Designing a minibinder against an MPN domain-containing protein

The surface this binder covers is formed by helices and neighbouring loops, where a hydrophobic patch lies beside a positively charged arginine and lysine. It belongs to an MPN domain-containing protein from the Bacteroidota/Chlorobiota group. All structures and binding outcomes here are computed, not measured.

Target sequence: MLRQPDTHVAYRDALFSGVPLYTTRLVRERTFTFPTRDQVRSPADAAAVLAEYFSDRDREEFVVAFLDTANTLTGLHVASVGGLAASIVEPRQVFKAAVLANAAAVLLAHNHPSGNPEPSREDVAVTRQLVEAGKVMGIPVHDHLILTDHGHTSLAGRGLM

Starting binder: MSDDEKLDKEFERLWELAKDDPEKLVELAEKLIKRFRDEGNERAYELFLEVLSYLYDMWDEDPEDEEIFKAFKRVFELQRENMN

Here is the predicted structure of the unmutated complex.
């Protein structure tokens, strides 16, 4: 059985010995066209902005929207894809992305391709974990939206955060 | 040599002195964000983000280390103070 070197030691040794070391960083994949409003002030505003992203998605995706101090959307991060997207969201990776993006706050969103607007137990659980992590990081979570073809559900509006 | 190449070499030297010392990482981040703000040097901001990312990863590996967390929070605060 081959023994792998200690990843932490090799990573640190390689970082500044002339070999590029790759870490998590934000990479812009594409640009979305947003409505002309400059702020997200309500769940309906957020749903309108995010509807285009989710319009052609056939799988569940968990997305984190980055907001600046004016509540203007500055970026999107896809945290998870697949049928168990909410249950495999890793709060530390979400907040690493938010920190590097200089987010003042975040908005969580995911779609239910089935059309079911109701949050699952896992949706509520991950939301509460992210809210608590956000308190530690100083990056509040404003809401979690569930998007369907027929509308949206706000977990904050339902008192589930 | 280009300005970016000179900055990269300076960063590599300073990094070797700082990488195991959270307080020195804060000092390095302060230098980089100041250069970005004062001179518009975008490469300096990229390097600042590498320091911030490294401190986040250090904290993630050892979440109970208060010195690492304080250094991380200070560098994140520098970002907010200089990017608003």
């Amino acid at each position: 059985m081959l023994r792998q070197p200690d990843t932490h030691v090799a990573y640190r040794d390689a970082l500044f010995s002339g070999v590029p070391l790759y870490t998590t960083r934000l990479v812009r994949e594409r640009t979305f066209t947003f409505p002309t409003r400059d702020q997200v002030r309500s769940p309906a505003d957020a749903a309108a902005v995010l509807a285009e992203y989710f319009s052609d998605r056939d799988r569940e995706e968990f997305v984190v929207a980055f907001l600046d101090t004016a509540n203007t959307l500055t970026g999107l991060h896809v945290a998870s894809v697949g049928g168990l997207a909410a249950s495999i969201v890793e709060p530390r990776q979400v907040f690493k992305a938010a920190v590097l993006a200089n987010a003042a706050a975040v908005l969580l969103a995911h779609n239910h391709p089935s059309g079911n607007p109701e949050p699952s137990r896992e949706d509520v659980a991950v939301t509460r974990q992210l809210v608590e992590a956000g308190k530690v990081m100083g990056i509040p979570v404003h809401d979690h939206l569930i998007l369907t073809d027929h509308g949206h559900t706000s977990l904050a509006g339902r008192g589930l955060m | 040599m280009s300005d970016d190449e000179k900055l990269d070499k300076e960063f590599e030297r300073l990094w070797e002195l700082a990488k195991d010392d959270p307080e020195k990482l804060v000092e390095l981040a302060e230098k980089l964000i100041k250069r970005f703000r004062d001179e518009g040097n975008e490469r300096a901001y990229e390097l600042f983000l590498e320091v911030l990312s490294y401190l986040y990863d250090m904290w993630d590996e050892d979440p109970e280390d208060e010195e690492i967390f304080k250094a991380f929070k200070r560098v994140f605060e520098l970002q907010r103070e200089n990017m608003n």

The 84-residue binder meets the target mainly through helices 3 and 4. Each mutant is made from, and compared with, the parent sequence, meaning the best design so far. Edits carry forward only where stated.

Can you tell whether Trp15Tyr/Ser53Asp/Phe69Tyr damages the interface?

Result: Yes, predicted binding suffers greatly. In the parent sequence, Trp15 rests against target Leu15 and Phe16, Ser53 hydrogen-bonds to target Lys96, and Phe69 touches target Val136. An aspartate near a lysine looks attractive, but the mutant cannot be placed reliably, so the cause remains open.

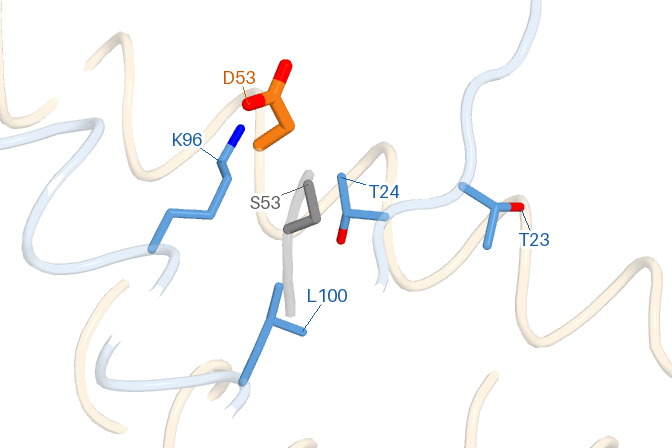
Ser53Asp is shown with the old side chain gray, the new one orange, and target Thr23, Thr24, Lys96 and Leu100 blue. Each close-up shows one of several predicted models, with close polar atoms joined by dashes; some don't hold up in repeat predictions, and the text doesn't count them.

What does Asp57Asn/Arg80Ala do to affinity?

Result: It sharply lowers predicted affinity, leaving no dependable bound model. Asparagine lacks the charge with which binder Asp57 pairs with target Lys96, and alanine cannot replace the hydrogen bond from Arg80 to the target's Ala103 backbone. Either loss could matter.

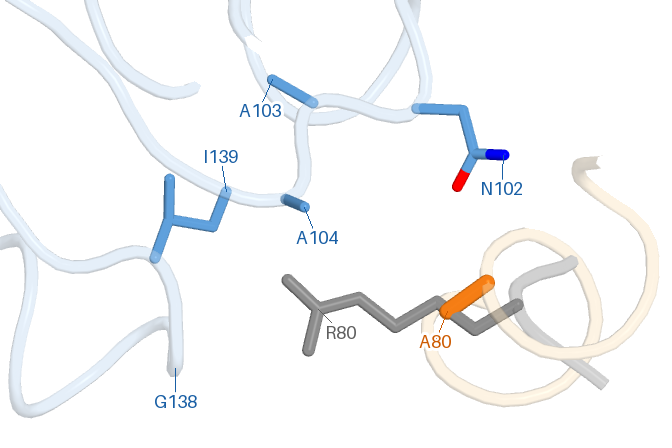
Arg80Ala is overlaid on the parent's pose near target Asn102, Ala103 and Gly138.

With Phe11Met/Leu52Val/Tyr56His, how would the binder fare?

Result: Likely far worse than the parent sequence, and its placement is uncertain. Binder Phe11 has no stable contact, but Leu52 covers target Val99 and Leu100. Tyr56 nestles among target Arg92, Phe95, Lys96 and Met137, hydrogen-bonding to the backbone of Arg92 and Lys96. Shrinking both helix 3 residues may leave this patch poorly filled.

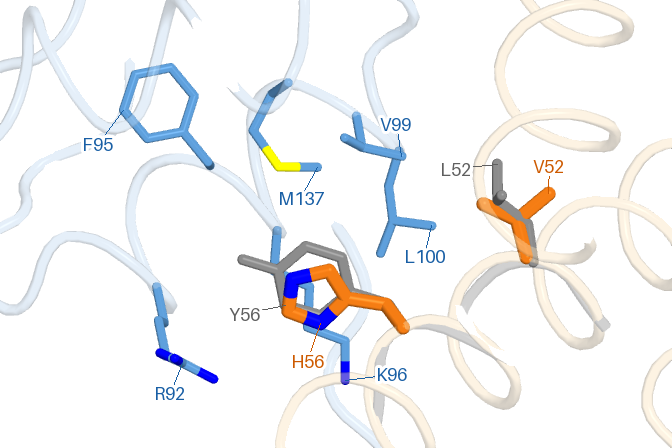
Tyr56His and Leu52Val are overlaid on the parent's pose near target Phe95, Lys96, Val99 and Leu100.

Does Glu16Phe/Tyr56His raise binding?

Result: It doesn't; predicted binding falls steeply, and no convincing complex emerges. Binder Glu16 only grazes target Phe16. A second setback involving histidine points toward the loss of the well-connected Tyr56, although neither mutant isolates that edit.

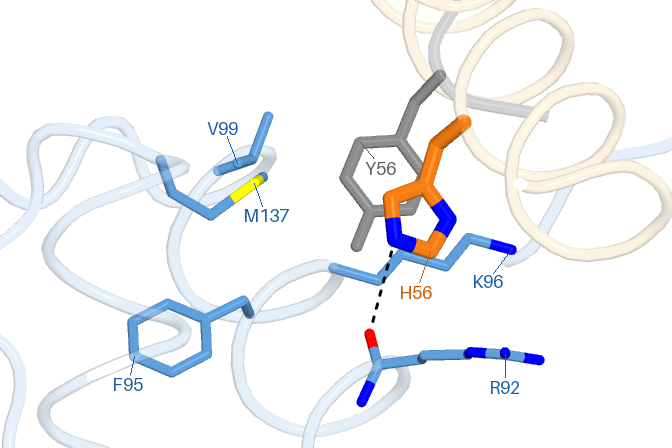
Tyr56His appears with target Arg92, Phe95, Lys96, Val99 and Met137.

Would you expect Leu52Val/Lys73Asn to harm the interface?

Result: Yes, binding likely suffers badly. The shorter Val52 reaches target Leu100 but not Val99, and Asn73, on helix 4, loses the lysine's hydrogen bond to the target's Met137 backbone. The binder shifts, separating its Trp15 from target Phe16. New contacts from Gln79 and Met83 to target Asn102, and from Met83 to target Thr69, apparently do not compensate.

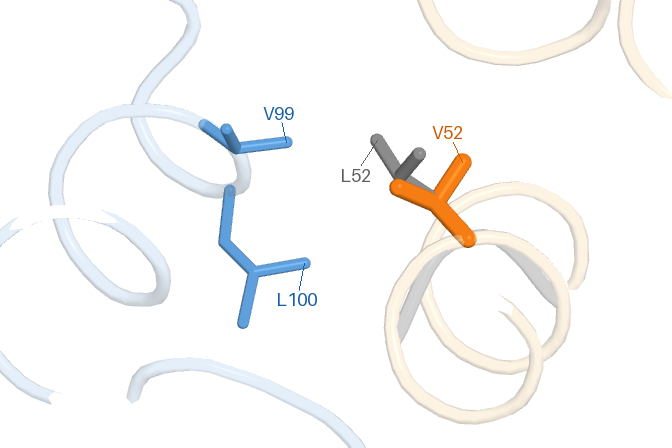
Leu52Val appears with target Val99 and Leu100.

How does Leu49Phe/Lys73Ile affect affinity?

Result: Computed affinity drops a long way, with no trustworthy pose. Binder Leu49 only brushes target Leu100, and a ring there might crowd the interface. Isoleucine's side chain also cannot make Lys73's hydrogen bond to the target backbone.

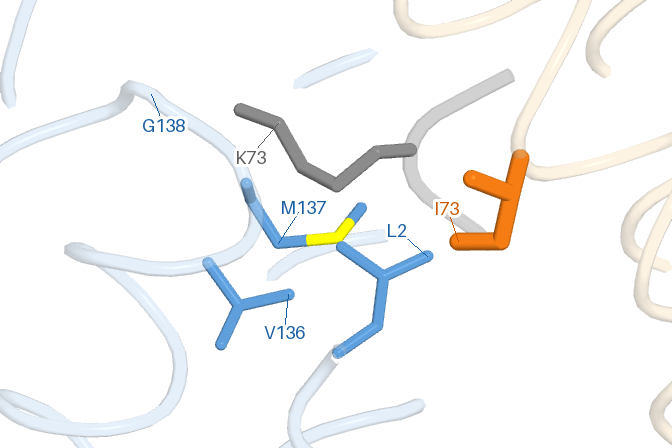
Lys73Ile is drawn beside target Val136, Met137 and Gly138.

How would Phe11Lys/Leu52Met/Glu61Phe compare with the parent sequence?

Result: It likely binds much more weakly. Binder positions 11 and 61 have no lasting target contact before or after, and Met52 still covers target Val99 and Leu100, so local contacts explain little. The cost may come from a shift in pose: Leu49 gains contact with target Leu100, but Trp15 leaves target Phe16, and Lys73 and Arg80 lose their hydrogen bonds to the target backbone.

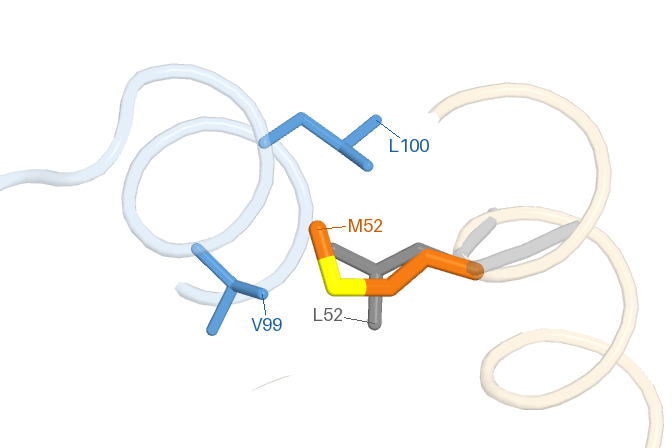
Leu52Met is shown by target Val99 and Leu100, with the parent overlaid on the new pose.

Can you say whether Ser53Glu/Asp60Trp raises binding?

Result: It does, by prediction, and this mutant becomes the parent sequence. Glu53 replaces serine's hydrogen bond to target Lys96 with a salt bridge and lies against target Lys96 and Leu100. Trp60 gives up a salt bridge with target Arg92 but spreads across both that residue and Pro91. As the binder shifts, its Glu61 pairs with Arg92 instead, and Leu49 meets target Leu100. Extra packing with charge pairing preserved plausibly explains the gain, though neither edit can be credited alone.

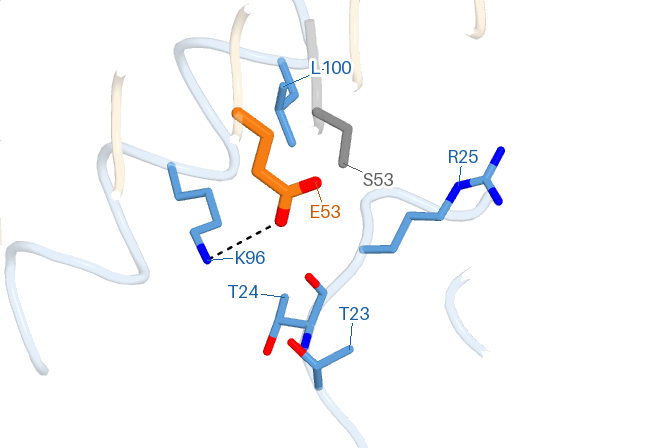
Ser53Glu appears with target Thr24, Arg25, Lys96 and Leu100.

Does Leu47Phe/Glu50Arg damage the interface?

Result: No, binding likely holds at about the same level. Binder position 47 makes no steady contact either way, while Arg50 newly touches target Leu21 in a shifted pose. That peripheral contact seems to add little, and the edits are not kept.

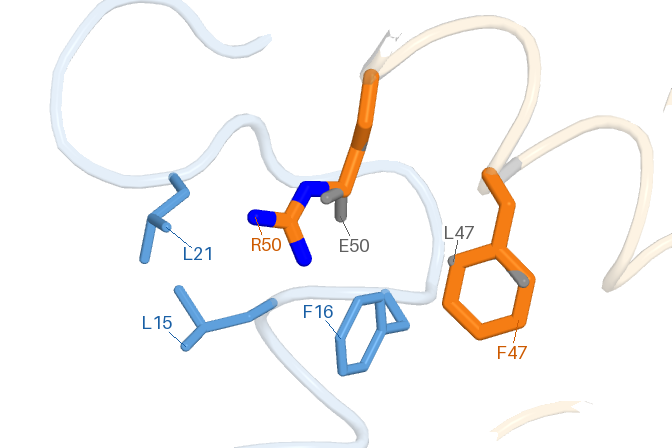
Glu50Arg and Leu47Phe are shown with target Leu15, Phe16 and Leu21, with the parent overlaid on the new pose.

What does Tyr56Thr/Gln79Phe do to affinity?

Result: It greatly lowers expected affinity, and the binding mode is unresolved. Threonine is probably too short to fill Tyr56's site. Phenylalanine also removes the amide of binder Gln79, which hydrogen-bonds to the target's Val99 backbone and lies against Asn102.

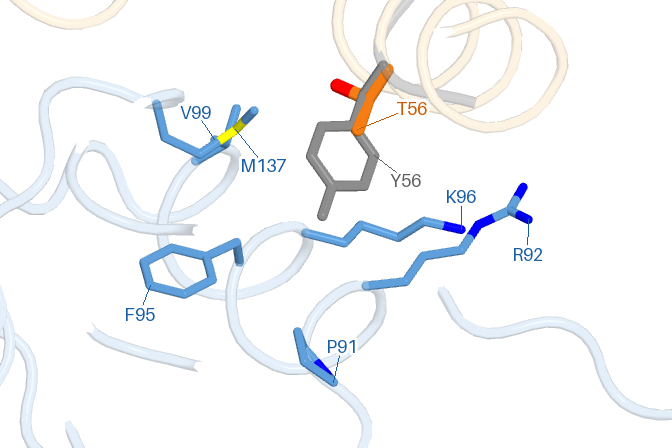
Tyr56Thr is overlaid on the parent's pose among target Arg92, Phe95, Lys96 and Met137.

Were the binder to carry Tyr54Arg/Trp59Phe/Phe76Gln, how would it fare?

Result: Likely better, and all three edits join the parent sequence. Position 54 has no steady target contact in either form, and Phe59 keeps tryptophan's packing against target Val136 and Met137. Gln76 trades hydrophobic contact with target Val99 and Ile139 for a hydrogen bond to the Met137 backbone. The pose adjusts, and binder Lys73 adds a bond to the target's Val136 backbone. This edge may suit polar partners, but the edits' contributions cannot be separated.

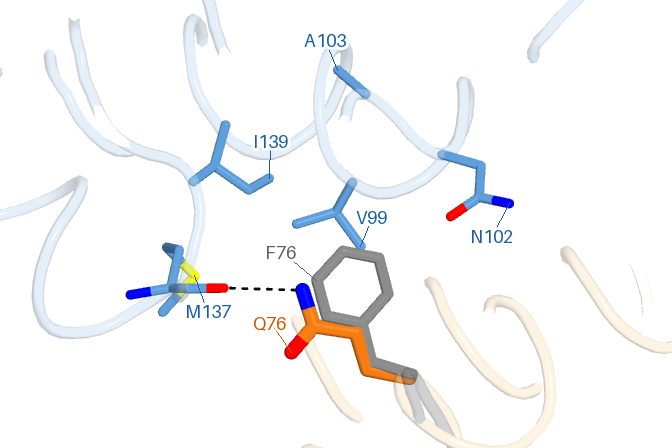
Phe76Gln appears with target Val99, Asn102, Met137 and Ile139.

Does Tyr45Met/Glu50Asp/Glu53Arg strengthen binding?

Result: It doesn't; modelled binding is far weaker, with no reliable placement. Binder Tyr45 and Glu50 have no regular target partners, so suspicion falls on Arg53, which puts a positive charge where glutamate pairs with target Lys96.

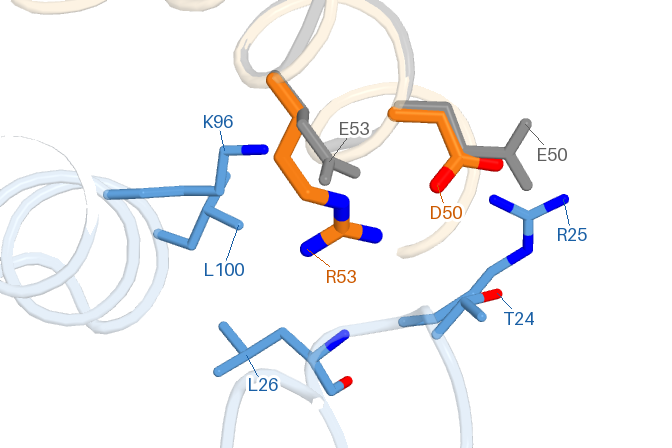
Glu53Arg and Glu50Asp are overlaid on the parent's pose near target Arg25, Lys96 and Leu100.

Can you tell whether Leu49Tyr/Phe72Arg hurts the interface?

Result: Yes, binding likely suffers severely, and the complex is poorly defined. Binder Leu49 touches target Leu100, and Phe72 sits on target Val99 and Met137. Burying arginine's charge against those nonpolar residues is probably costly, and the bulkier Tyr49 may contribute.

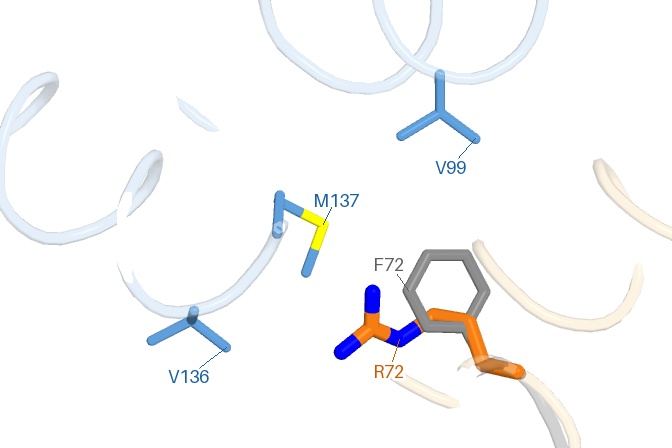
Phe72Arg is overlaid on the parent's pose beside target Val99, Val136 and Met137.

What happens to affinity with Tyr56Trp/Phe59Leu?

Result: Predicted affinity falls sharply. Trp56 touches the same target residues as tyrosine but loses the backbone hydrogen bonds, suggesting that aromatic bulk is not enough. Leu59 no longer holds against target Val136 and Met137. Elsewhere, binder Trp60 leaves target Pro91, Glu61 loses its salt bridge to target Arg92, and Lys73 its bond to target Met137.

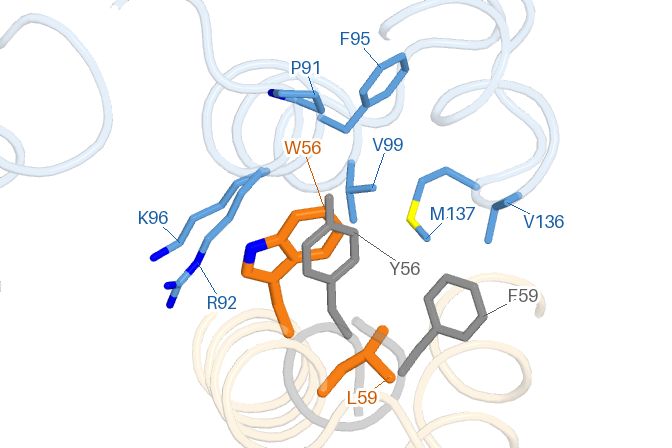
Tyr56Trp and Phe59Leu appear with target Arg92, Phe95, Lys96, Val136 and Met137.

How would Glu53Tyr/Trp60Gln/Phe72Tyr fare against the parent sequence?

Result: Likely much worse, with no credible bound arrangement. The edits remove a charge partner for target Lys96, take away the ring covering target Pro91 and Arg92, and add a hydroxyl near nonpolar target Val99 and Met137. Any of these could be responsible.

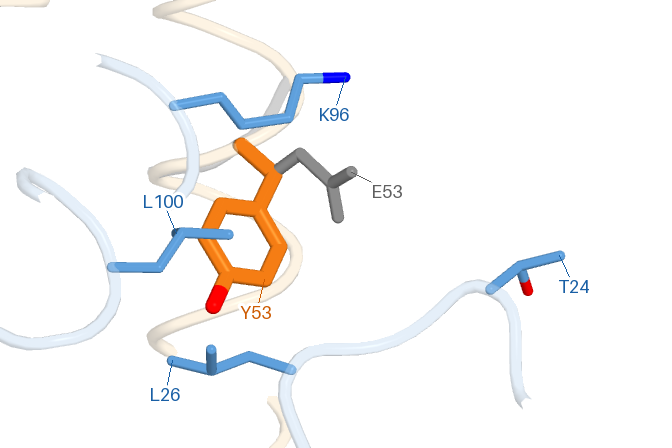
Glu53Tyr is overlaid on the parent's pose near target Thr24, Leu26, Lys96 and Leu100.

Would you say Glu53Arg/Phe59Tyr/Glu61Arg raises binding?

Result: It doesn't; computed binding drops steeply, and the binder's position is unclear. The glutamates paired with target Lys96 and Arg92 both turn positive, probably replacing attraction with repulsion. The effect of the added hydroxyl at binder position 59 cannot be told apart.

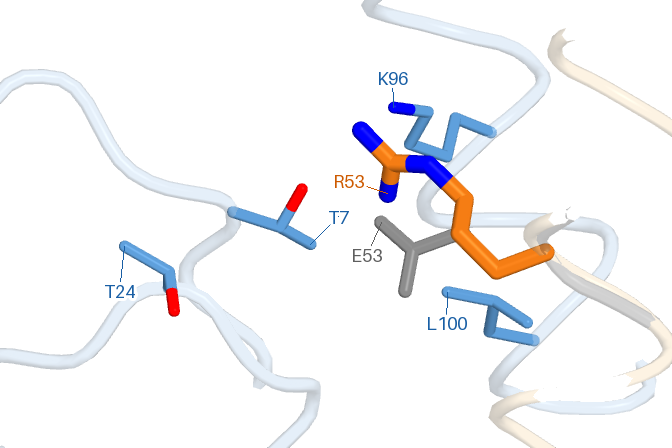
Glu53Arg is overlaid on the parent's pose near target Thr7, Thr24, Lys96 and Leu100.

The best design carries Ser53Glu/Tyr54Arg/Trp59Phe/Asp60Trp/Phe76Gln. It is predicted to bind far better than the starting binder, through a confidently modelled interface.

Final sequence: MSDDEKLDKEFERLWELAKDDPEKLVELAEKLIKRFRDEGNERAYELFLEVLERLYDMFWEDPEDEEIFKAFKRVQELQRENMN

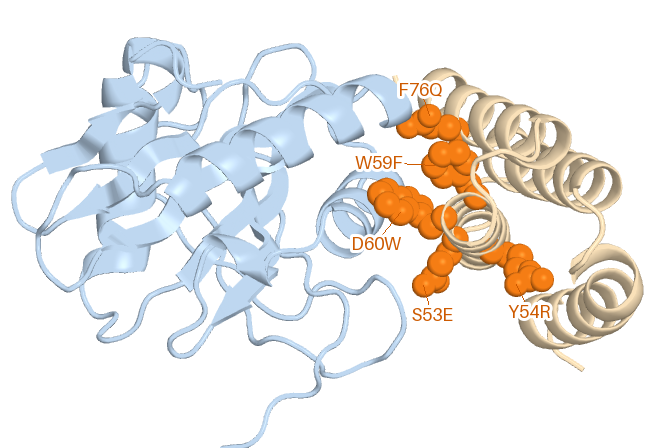
The final complex shows the target in pale blue and the binder in pale orange, with side chains that differ from the start as orange spheres.

What does this target want from a binder? Since edits always come in groups, lessons about single positions are inferences. At the centre, the predictions favor binder Tyr56, which combines aromatic packing with hydrogen bonds to the target backbone. Around it, they favor acidic Glu53, Asp57 and Glu61 facing target Lys96 and Arg92, with the broad ring of Trp60 over target Pro91 and Arg92.

They also favor nonpolar Leu49, Leu52, Phe59 and Phe72 across the target's Val99, Leu100, Val136 and Met137. Along helix 4, they favor the hydrogen-bond donors Lys73, Gln76, Gln79 and Arg80, which reach the target backbone at Val136 to Gly138 and at Val99 and Leu100.

The predictions argue against replacing binder Tyr56, even with another aromatic residue, and against positive charge at 53 or 61, polar groups at 72, or a smaller, nonaromatic residue at 59. Mutants that replace Leu52 or Lys73 are also predicted to bind far more weakly.